The target is an ArsR family transcriptional regulator from Anaerolineales: MTQIQNEYTTSAVVFQLLAHPYRLQILDELRRGDACVCHLQAVLGRTQAYVSQQLRILREADVVIDEKDGLNVYYRIVNPHILQLMEVLMGQAKPSRSVPACPCPRCTEEEVCCN

The starting antibody Fv, numbered sequentially along its heavy (H:) and light (L:) chains, is: VH: QVQLVQSGAEVKKPGSSVKVSCKASGYNITSKMTHWVRQAPGQGLEWIGYIYPEFNAIEYNQKFKDKATITADESTNTAYMELSSLRSEDTAVYYCARGFFGMHYWGQGTLVTVSS VL: DIQMTQSPSTLSASVGDRVTITCSASSSLITIHWYQQKPGKAPKLLIYTVTNLHSGVPARFSGSGSGTEFTLTISSLQPDDFATYYCHQDDSSPFTFGQGTKVEVK

Modelled complex:
């Protein structure tokens, strides 16, 4: 295994986490508010298995956490470095939007917004 | 559940080496960052380095780069730290810990005593 | 290296007291973490990334701060909270810890 052994290694890992279009799209959506897998699936237009795989990578790197709320699981960004980097590169998070194909409680019109 | 179990206490003579193991259960060690941290008797915590196999990443505190060697073995789900050229100042409890942003889970610690 | 200085080094308190521990960094930080350690035991994560409670940590613990000044607050001290507390930064290599704050029975 070729290993990077210098003080820039940790920063390089952070950029590797961001160097993927669908992970960027997931993170951009999560900046708008916490979201379940079905919300992210509808936004990305990819299978549940694919979205869950990308979320696993982010969760195992401690970028996001998952929280159970009733029968649903929601994801939230917990890493402020990621949030700051995305703001620099992509601007401020846009407002929450409805996702008609997602039935989860936070994405229905029964709530004012998806938290 | 997530657990890190370290090898037992060691008593070593100056000039020798020691290899401390940290066996992970409840997750794949390649998918997480594993740190090594030391605590000398009555002292605070000092970061030694980490390994993150999925990203081929390893980093050492410059103070320890010629003292410590950190490795991981996916087949046994175990991280290792080897300390070389031991001196009495190396007497400490050595911890492994998992986490990229904060150290979320810790091993129980391994006391390494270096005495003549 | 970023130096992390905790204040106070030792704090005497009674059950029920509000306890505040500060951590000052020699350079501006985005993130810090807080750990609790009891004698003969490994450290235990309390709060990560300034404000997030680790799983299983009681709600009486909270974190705040930004820039170079961060605080850990215990809103109502309990008998289980007498321990040593450490702040920790992993923004910049080498990763460093504060010297610790021992919270002991008054």
């Amino acid at each position: 295994m070729t290993q990077i052994q210098n003080e820039y290694t940790t920063s390089a890992v952070v950029f590797q986490l961001l160097a993927h279009p669908y992970r960027l799209q997931i993170l951009d959506e999560l900046r708008r508010g916490d979201a379940c897998v079905c919300h992210l699936q509808a936004v990305l237009g990819r299978t549940q298995a694919y979205v869950s795989q990308q979320l696993r990578i982010l969760r195992e790197a401690d970028v996001v956490i998952d929280e159970k709320d009733g029968l649903n699981v929601y994801y939230r960004i917990v890493n402020p470095h990621i949030l700051q980097l995305m703001e620099v590169l992509m601007g401020q998070a846009k407002p929450s939007r409805s996702v008609p194909a997602c039935p989860c409680p936070r994405c229905t019109e029964e709530e004012v917004c998806c938290n | 559940q997530v657990q890190l179990v370290q090898s037992g206490a060691e008593v070593k003579k100056p000039g020798s080496s020691v290899k401390v193991s940290c066996k992970a259960s409840g997750y794949n060690i390649t998918s997480k960052m594993t740190h090594w941290v030391r605590q000398a008797p009555g002292q605070g915590l000092e970061w030694i380095g980490y390994i993150y196999p999925e990203f081929n990443a390893i980093e050492y505190n410059q103070k320890f780069k010629d003292k410590a060697t950190i490795t991981a073995d996916e087949s046994t789900n175990t991280a290792y730290m080897e300390l070389s050229s031991l001196r009495s100042e190396d007497t400490a409890v050595y911890y492994c810990a998992r986490g990229f942003f904060g150290m979320h889970y810790w091993g129980q610690g391994t006391l390494v005593t270096v005495s003549s | 290296d970023i130096q992390m200085t905790q204040s106070p080094s030792t704090l005497s308190a009674s059950v029920g007291d509000r306890v505040t521990i500060t951590c000052s960094a020699s350079s501006s930080l985005i993130t810090i973490h807080w750990y609790q350690q009891k004698p003969g035991k490994a450290p235990k994560l309390l709060i990560y990334t300034v404000t997030n409670l680790h799983s299983g940590v009681p709600a009486r613990f909270s974190g705040s701060g930004s820039g170079t000044e961060f605080t850990l607050t215990i809103s109502s001290l309990q008998p289980d909270d007498f321990a040593t507390y450490y702040c920790h930064q992993d923004d910049s290599s080498p990763f460093t810890f504060g010297q610790g704050t021992k919270v002991e029975v008054k």

All structures and effects here are model predictions, with no experiments behind them.

## Mutant 1: H:58

Leucine in place of H:Ile58 leaves predicted binding about the same. Isoleucine rests against target Gln3 and Gln5 and pairs backbones with target Ile4; leucine keeps only Gln3. These loop contacts seem dispensable, but the starting design remains the incumbent.

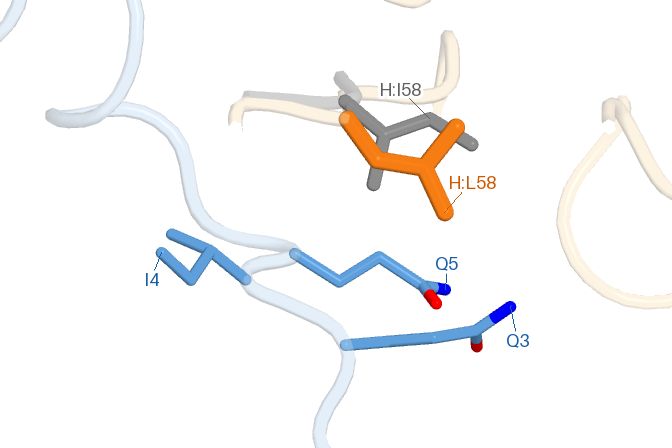
Leucine (orange) in place of H:Ile58 (gray), with target Gln3, Ile4 and Gln5 in blue. Throughout, dashed lines are the polar contacts of just the one model drawn; the text counts only contacts that most of the models share.

## Mutant 2: H:56

Aspartate in place of H:Asn56 is expected to reduce affinity sharply. Asparagine shares a backbone hydrogen bond with target Ile4, while the mutant cannot be placed reliably. Aspartate could make the same bond, so that contact does not explain the loss.

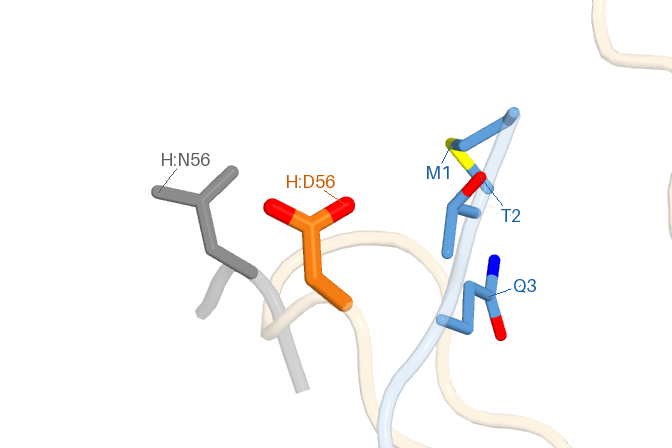
Aspartate in place of H:Asn56, with target Met1, Thr2 and Gln3.

## Mutant 3: H:32

With histidine in place of H:Lys32, predicted binding is stronger, and this becomes the incumbent. Both CDR-H1 residues lie against target Glu60 and hydrogen-bond to its backbone. Lysine's salt bridge to target Asp62 disappears, as does H:Ser31's bond to Glu60. Perhaps a mostly neutral ring costs less to bury, offsetting those losses.

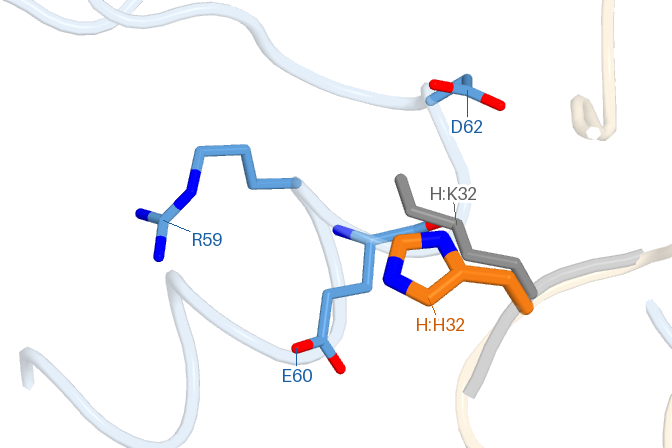
Histidine in place of H:Lys32, with target Arg59, Glu60 and Asp62.

## Mutant 4: H:101, L:48, L:52

Tyrosine in place of both H:Phe101 and L:Asn52, with phenylalanine in place of L:Tyr48, weakens predicted binding. H:Tyr101 adds contact with target Asp62 and L:Phe48 with target Ile65, but L:Tyr52 loses asparagine's hydrogen bond to target Arg76. That bond may matter, though no mutation is isolated.

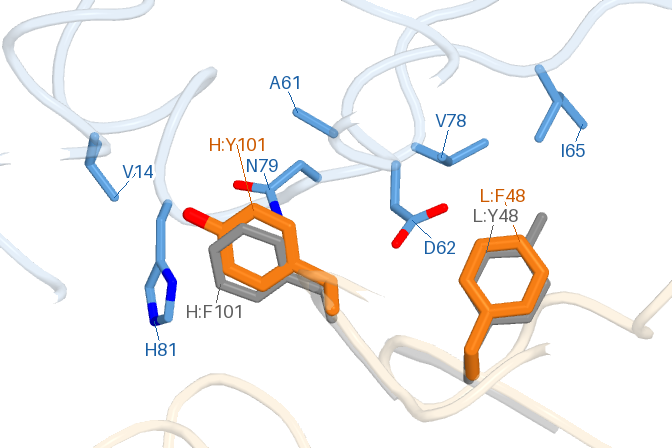
Tyrosine at H:101 and phenylalanine at L:48, with target Asp62, Ile65, Val78 and Asn79.

## Mutant 5: L:30, L:48

Valine in place of L:Ile30 and leucine in place of L:Tyr48 are expected to reduce affinity greatly. Valine retains contact with target Pro80, His81 and Gln84. Leucine only grazes target Val78, where the framework tyrosine sits firmly, making the missing ring the likelier cause. Heavy-chain hydrogen bonds to target Thr10 and Glu60 also go.

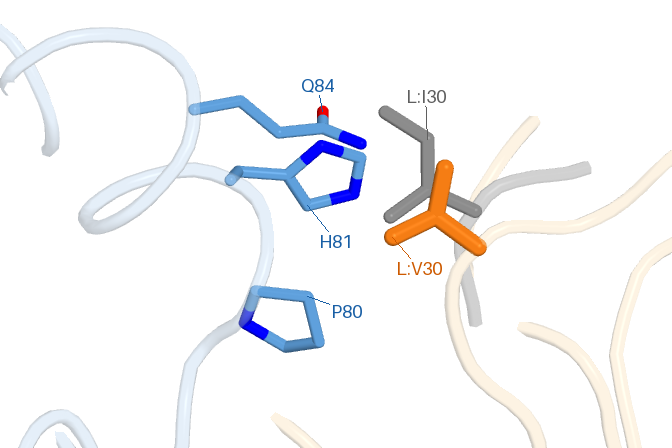
Valine in place of L:Ile30, with target Pro80, His81 and Gln84.

## Mutant 6: H:54, L:50

Arginine in place of H:Glu54 and threonine in place of L:Val50 are expected to enhance affinity, and both join the incumbent. In CDR-H2, a negative charge close to target Glu60 gives way to a salt bridge. Neither residue at L:50 holds a target contact, so the charge reversal is the plausible cause, though it is not tested alone.

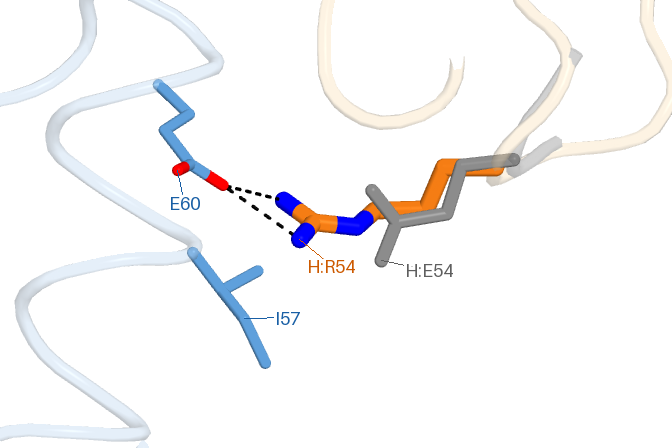
Arginine in place of H:Glu54, with target Ile57 and Glu60.

## Mutant 7: L:32

With valine in place of L:Ile32, predicted affinity is essentially unchanged, and the incumbent stays. Neither side chain at this CDR-L1 position consistently reaches the target.

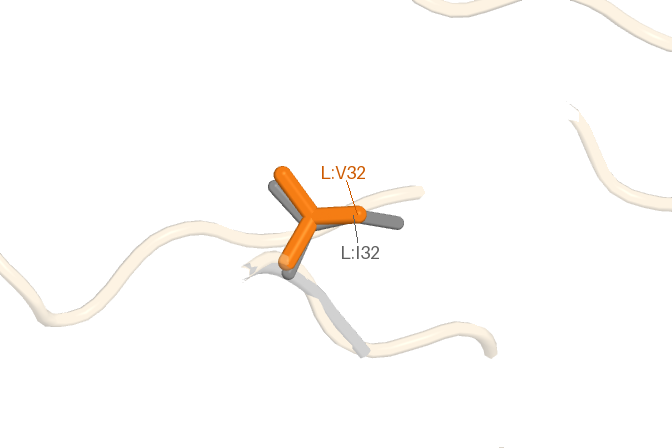
Valine in place of L:Ile32, with no target residue near enough to draw.

## Mutant 8: H:50, H:55, H:57

Arginine in place of H:Tyr50, leucine in place of H:Phe55 and methionine in place of H:Ala57 make predicted binding much weaker. Arginine keeps the hydrogen bond to target Thr10, and methionine settles against target Thr9 and Ala12. However, phenylalanine covers Val13, Gln16 and Leu17 on the target helix, whereas leucine reaches only Gln16. The pose shifts and H:Arg54 loses its salt bridge, so several causes are possible.

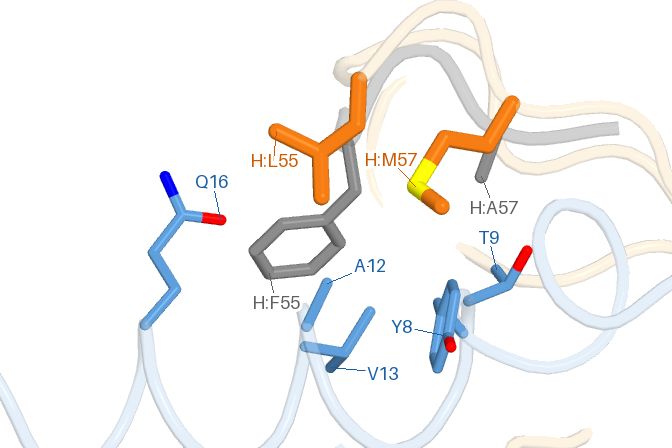
Leucine at H:55 and methionine at H:57, with target Thr9, Ala12, Val13 and Gln16, and the old binder overlaid on the new pose.

## Mutant 9: H:29, H:33, H:58

Valine in place of H:Ile29, alanine in place of H:Met33 and leucine in place of H:Ile58 strengthen predicted binding, giving a new incumbent. H:29 and H:33 have no stable target contact before or after, and H:58 only brushes the target's N-terminal region. The H:Phe101 backbone gains a hydrogen bond to target Asp62, but it also does so in mutants 5 and 8, so contacts leave this gain unexplained.

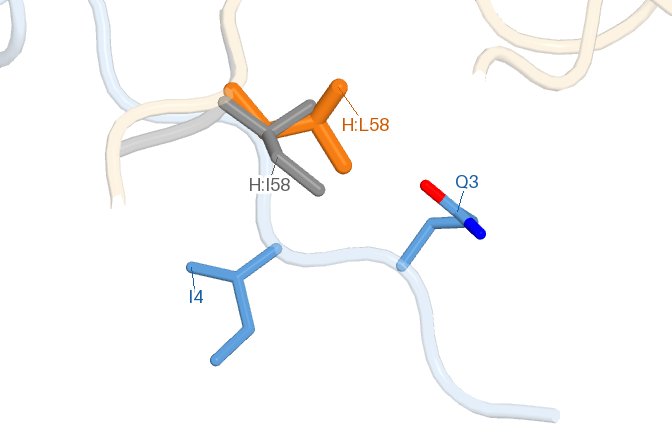
Leucine in place of H:Ile58, with target Gln3 and Ile4.

## Mutant 10: H:99, L:49

Leucine in place of H:Gly99 and tyrosine in place of L:Thr49 are expected to reduce affinity severely. No dependable pose emerges. In the incumbent, glycine skims target Asp62, while threonine bonds to the backbone of target Val78 and touches Pro80. Either site may lack room for a larger residue.

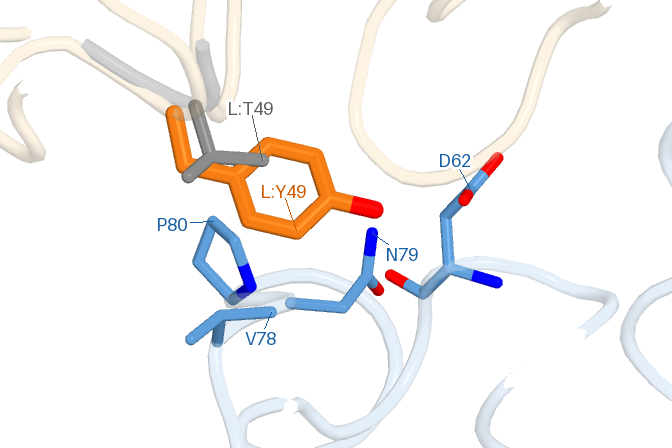
Tyrosine in place of L:Thr49, overlaid on the incumbent's pose, with target Val78, Asn79 and Pro80.

## Mutant 11: H:32, H:54

With lysine in place of H:His32 and glutamine in place of H:Arg54, predicted binding is far weaker. Lysine adds a hydrogen bond to the backbone of target Glu60, but neutral glutamine cannot replace arginine's salt bridge to that residue. Given mutant 3, both mutations probably contribute.

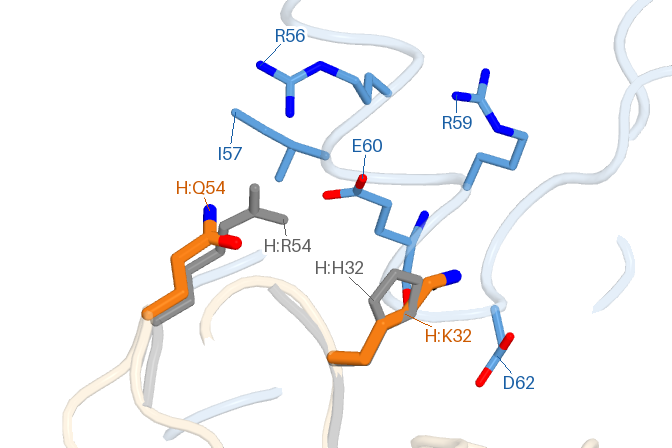
Lysine at H:32 and glutamine at H:54, with target Ile57, Glu60 and Asp62.

## Mutant 12: H:32, H:54, L:32

Lysine in place of H:His32, tyrosine in place of H:Arg54 and leucine in place of L:Ile32 greatly weaken predicted binding. Lysine again bonds to the target Glu60 backbone, and leucine makes no lasting contact. Tyrosine leans on target Ile57, apparently a poor trade for the salt bridge, while H:Tyr52 loses contact with target Val13.

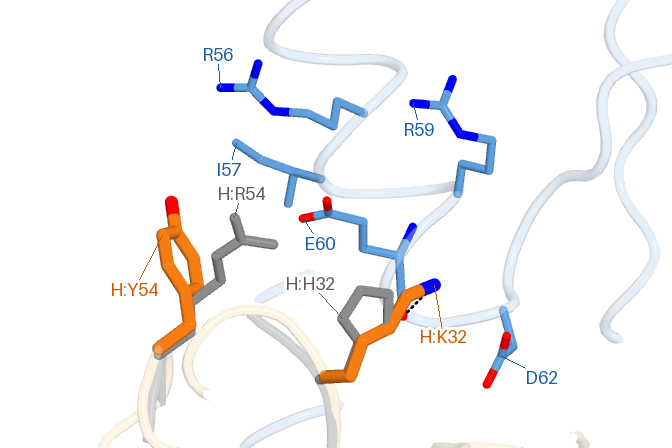
Lysine at H:32 and tyrosine at H:54, with target Ile57, Glu60 and Asp62.

## Mutant 13: H:50, H:100, L:48

Arginine in place of H:Tyr50, tryptophan in place of H:Phe100 and histidine in place of L:Tyr48 are expected to reduce affinity. Arginine preserves the bond to target Thr10 and histidine the contact with target Val78, but tryptophan loses target Val14. H:Glu59 and L:Phe95 also give up contacts around Thr10, suggesting a poorer fit along this helix.

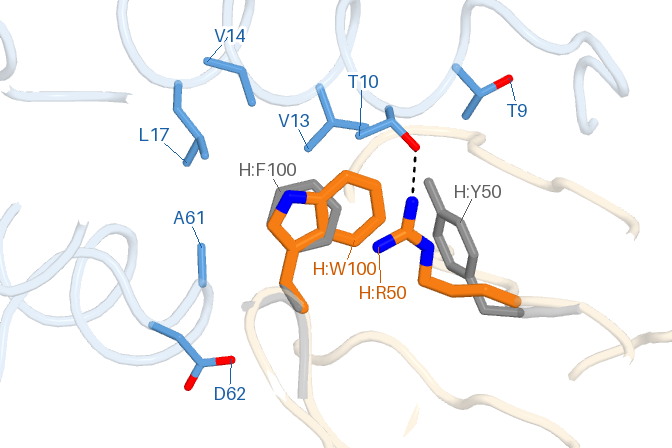
Tryptophan at H:100 and arginine at H:50, with target Thr10, Val13 and Val14.

## Mutant 14: H:32, H:54

With lysine in place of H:His32 and tyrosine in place of H:Arg54, predicted binding is weaker. Lysine bonds to the target Glu60 backbone, but the salt bridge is gone and tyrosine hardly reaches target Ile57. The drop is smaller than in mutant 12, which differs only by L:Leu32, so that leucine seems to carry an indirect cost.

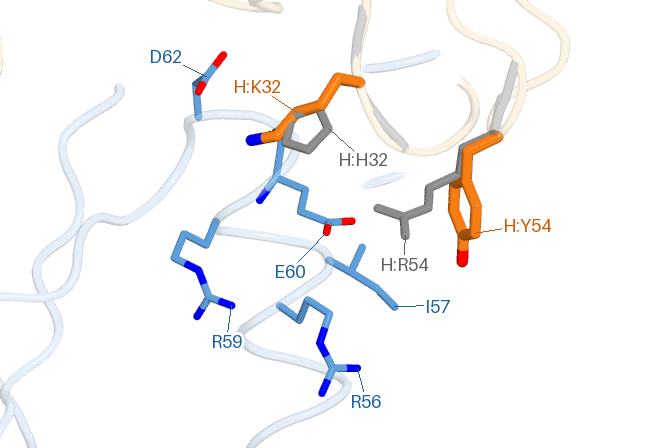
Lysine at H:32 and tyrosine at H:54, with target Arg56, Ile57 and Glu60.

## Mutant 15: H:100

Tryptophan in place of H:Phe100, on its own, is expected to reduce affinity. This CDR-H3 residue keeps target Thr10, Val13, Ala61 and Asp62 but again loses Val14, and neighboring H:Phe101 loses its backbone bond to Asp62. The larger ring probably fits less well between the target helices, which could also account for mutant 13.

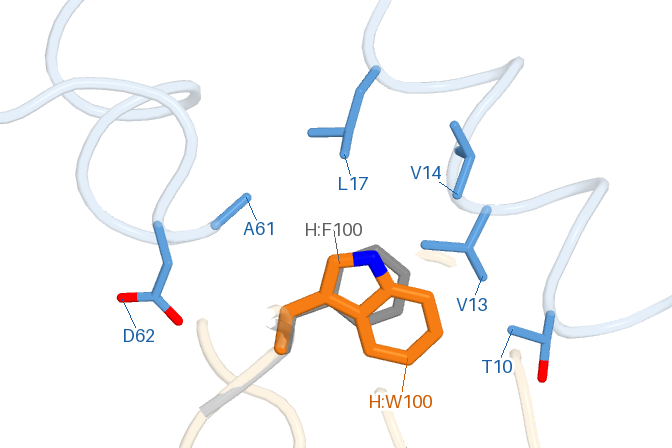
Tryptophan in place of H:Phe100, with target Val13, Val14, Ala61 and Asp62.

## Mutant 16: H:31, H:101, L:91

Lysine in place of both H:Ser31 and H:Phe101, with glutamate in place of L:Asp91, makes predicted binding much weaker. The mutant's pose is uncertain. In the incumbent, serine just brushes target Glu60, phenylalanine nestles among target Val14, Asp62, Val63 and Asn79, and aspartate hydrogen-bonds to target His81. Putting a charge in the ring's partly hydrophobic site is a reasonable suspect, but the effects cannot be separated.

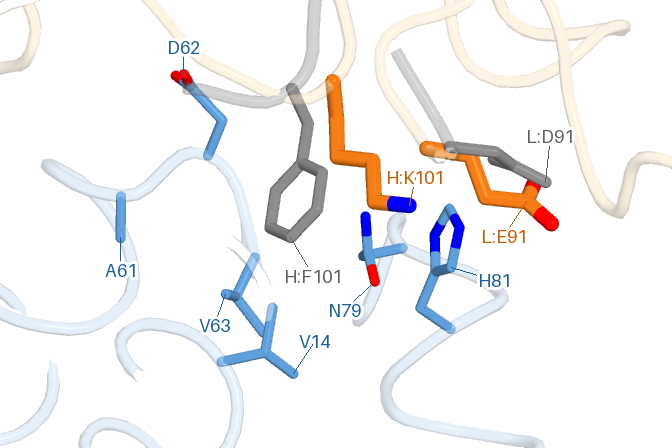
Lysine at H:101 and glutamate at L:91, overlaid on the incumbent's pose, with target Val14, Asp62, Asn79 and His81.

## What the predictions favor

The best design overall is mutant 9: VH: QVQLVQSGAEVKKPGSSVKVSCKASGYNVTSHATHWVRQAPGQGLEWIGYIYPRFNALEYNQKFKDKATITADESTNTAYMELSSLRSEDTAVYYCARGFFGMHYWGQGTLVTVSS VL: DIQMTQSPSTLSASVGDRVTITCSASSSLITIHWYQQKPGKAPKLLIYTTTNLHSGVPARFSGSGSGTEFTLTISSLQPDDFATYYCHQDDSSPFTFGQGTKVEVK

It carries H:Val29, H:His32, H:Ala33, H:Arg54, H:Leu58 and L:Thr50, and its predicted binding is far stronger than the starting design's, with a confidently modelled interface.

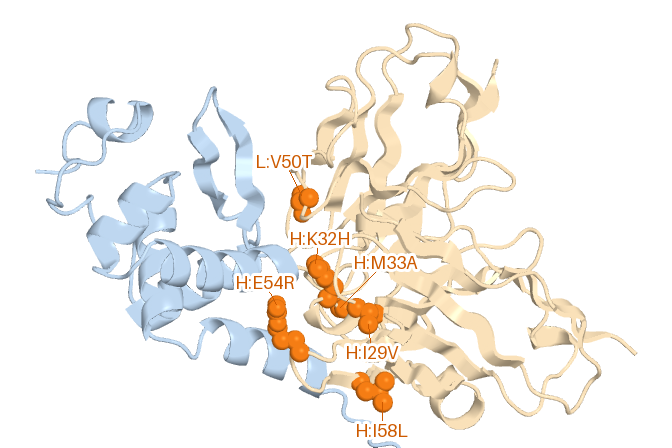
The final complex, with the target pale blue, the binder pale orange and the changed side chains as orange spheres.

Around target Glu60, the predictions favor histidine over lysine at H:32 and a salt-bridging arginine at H:54. On the hydrophobic surface around target Val13, Val14 and Leu17, they favor phenylalanines at H:55, H:100 and H:101, though only H:100 is tested alone. H:Tyr50 and H:Glu59 supply hydrogen bonds to target Thr10. Along target Arg76 to His81, the favored light chain keeps an aromatic L:48 and the compact hydrogen-bonding residues L:Thr49, L:Asn52 and L:Asp91.

The predictions disfavor aspartate at H:56 and tryptophan at H:100. With less certainty, since those mutations come in combinations, they also argue against glutamate, glutamine or tyrosine at H:54, leucine at L:32, added bulk at H:99 or L:49, and removing the rings at H:55, H:101 or L:48.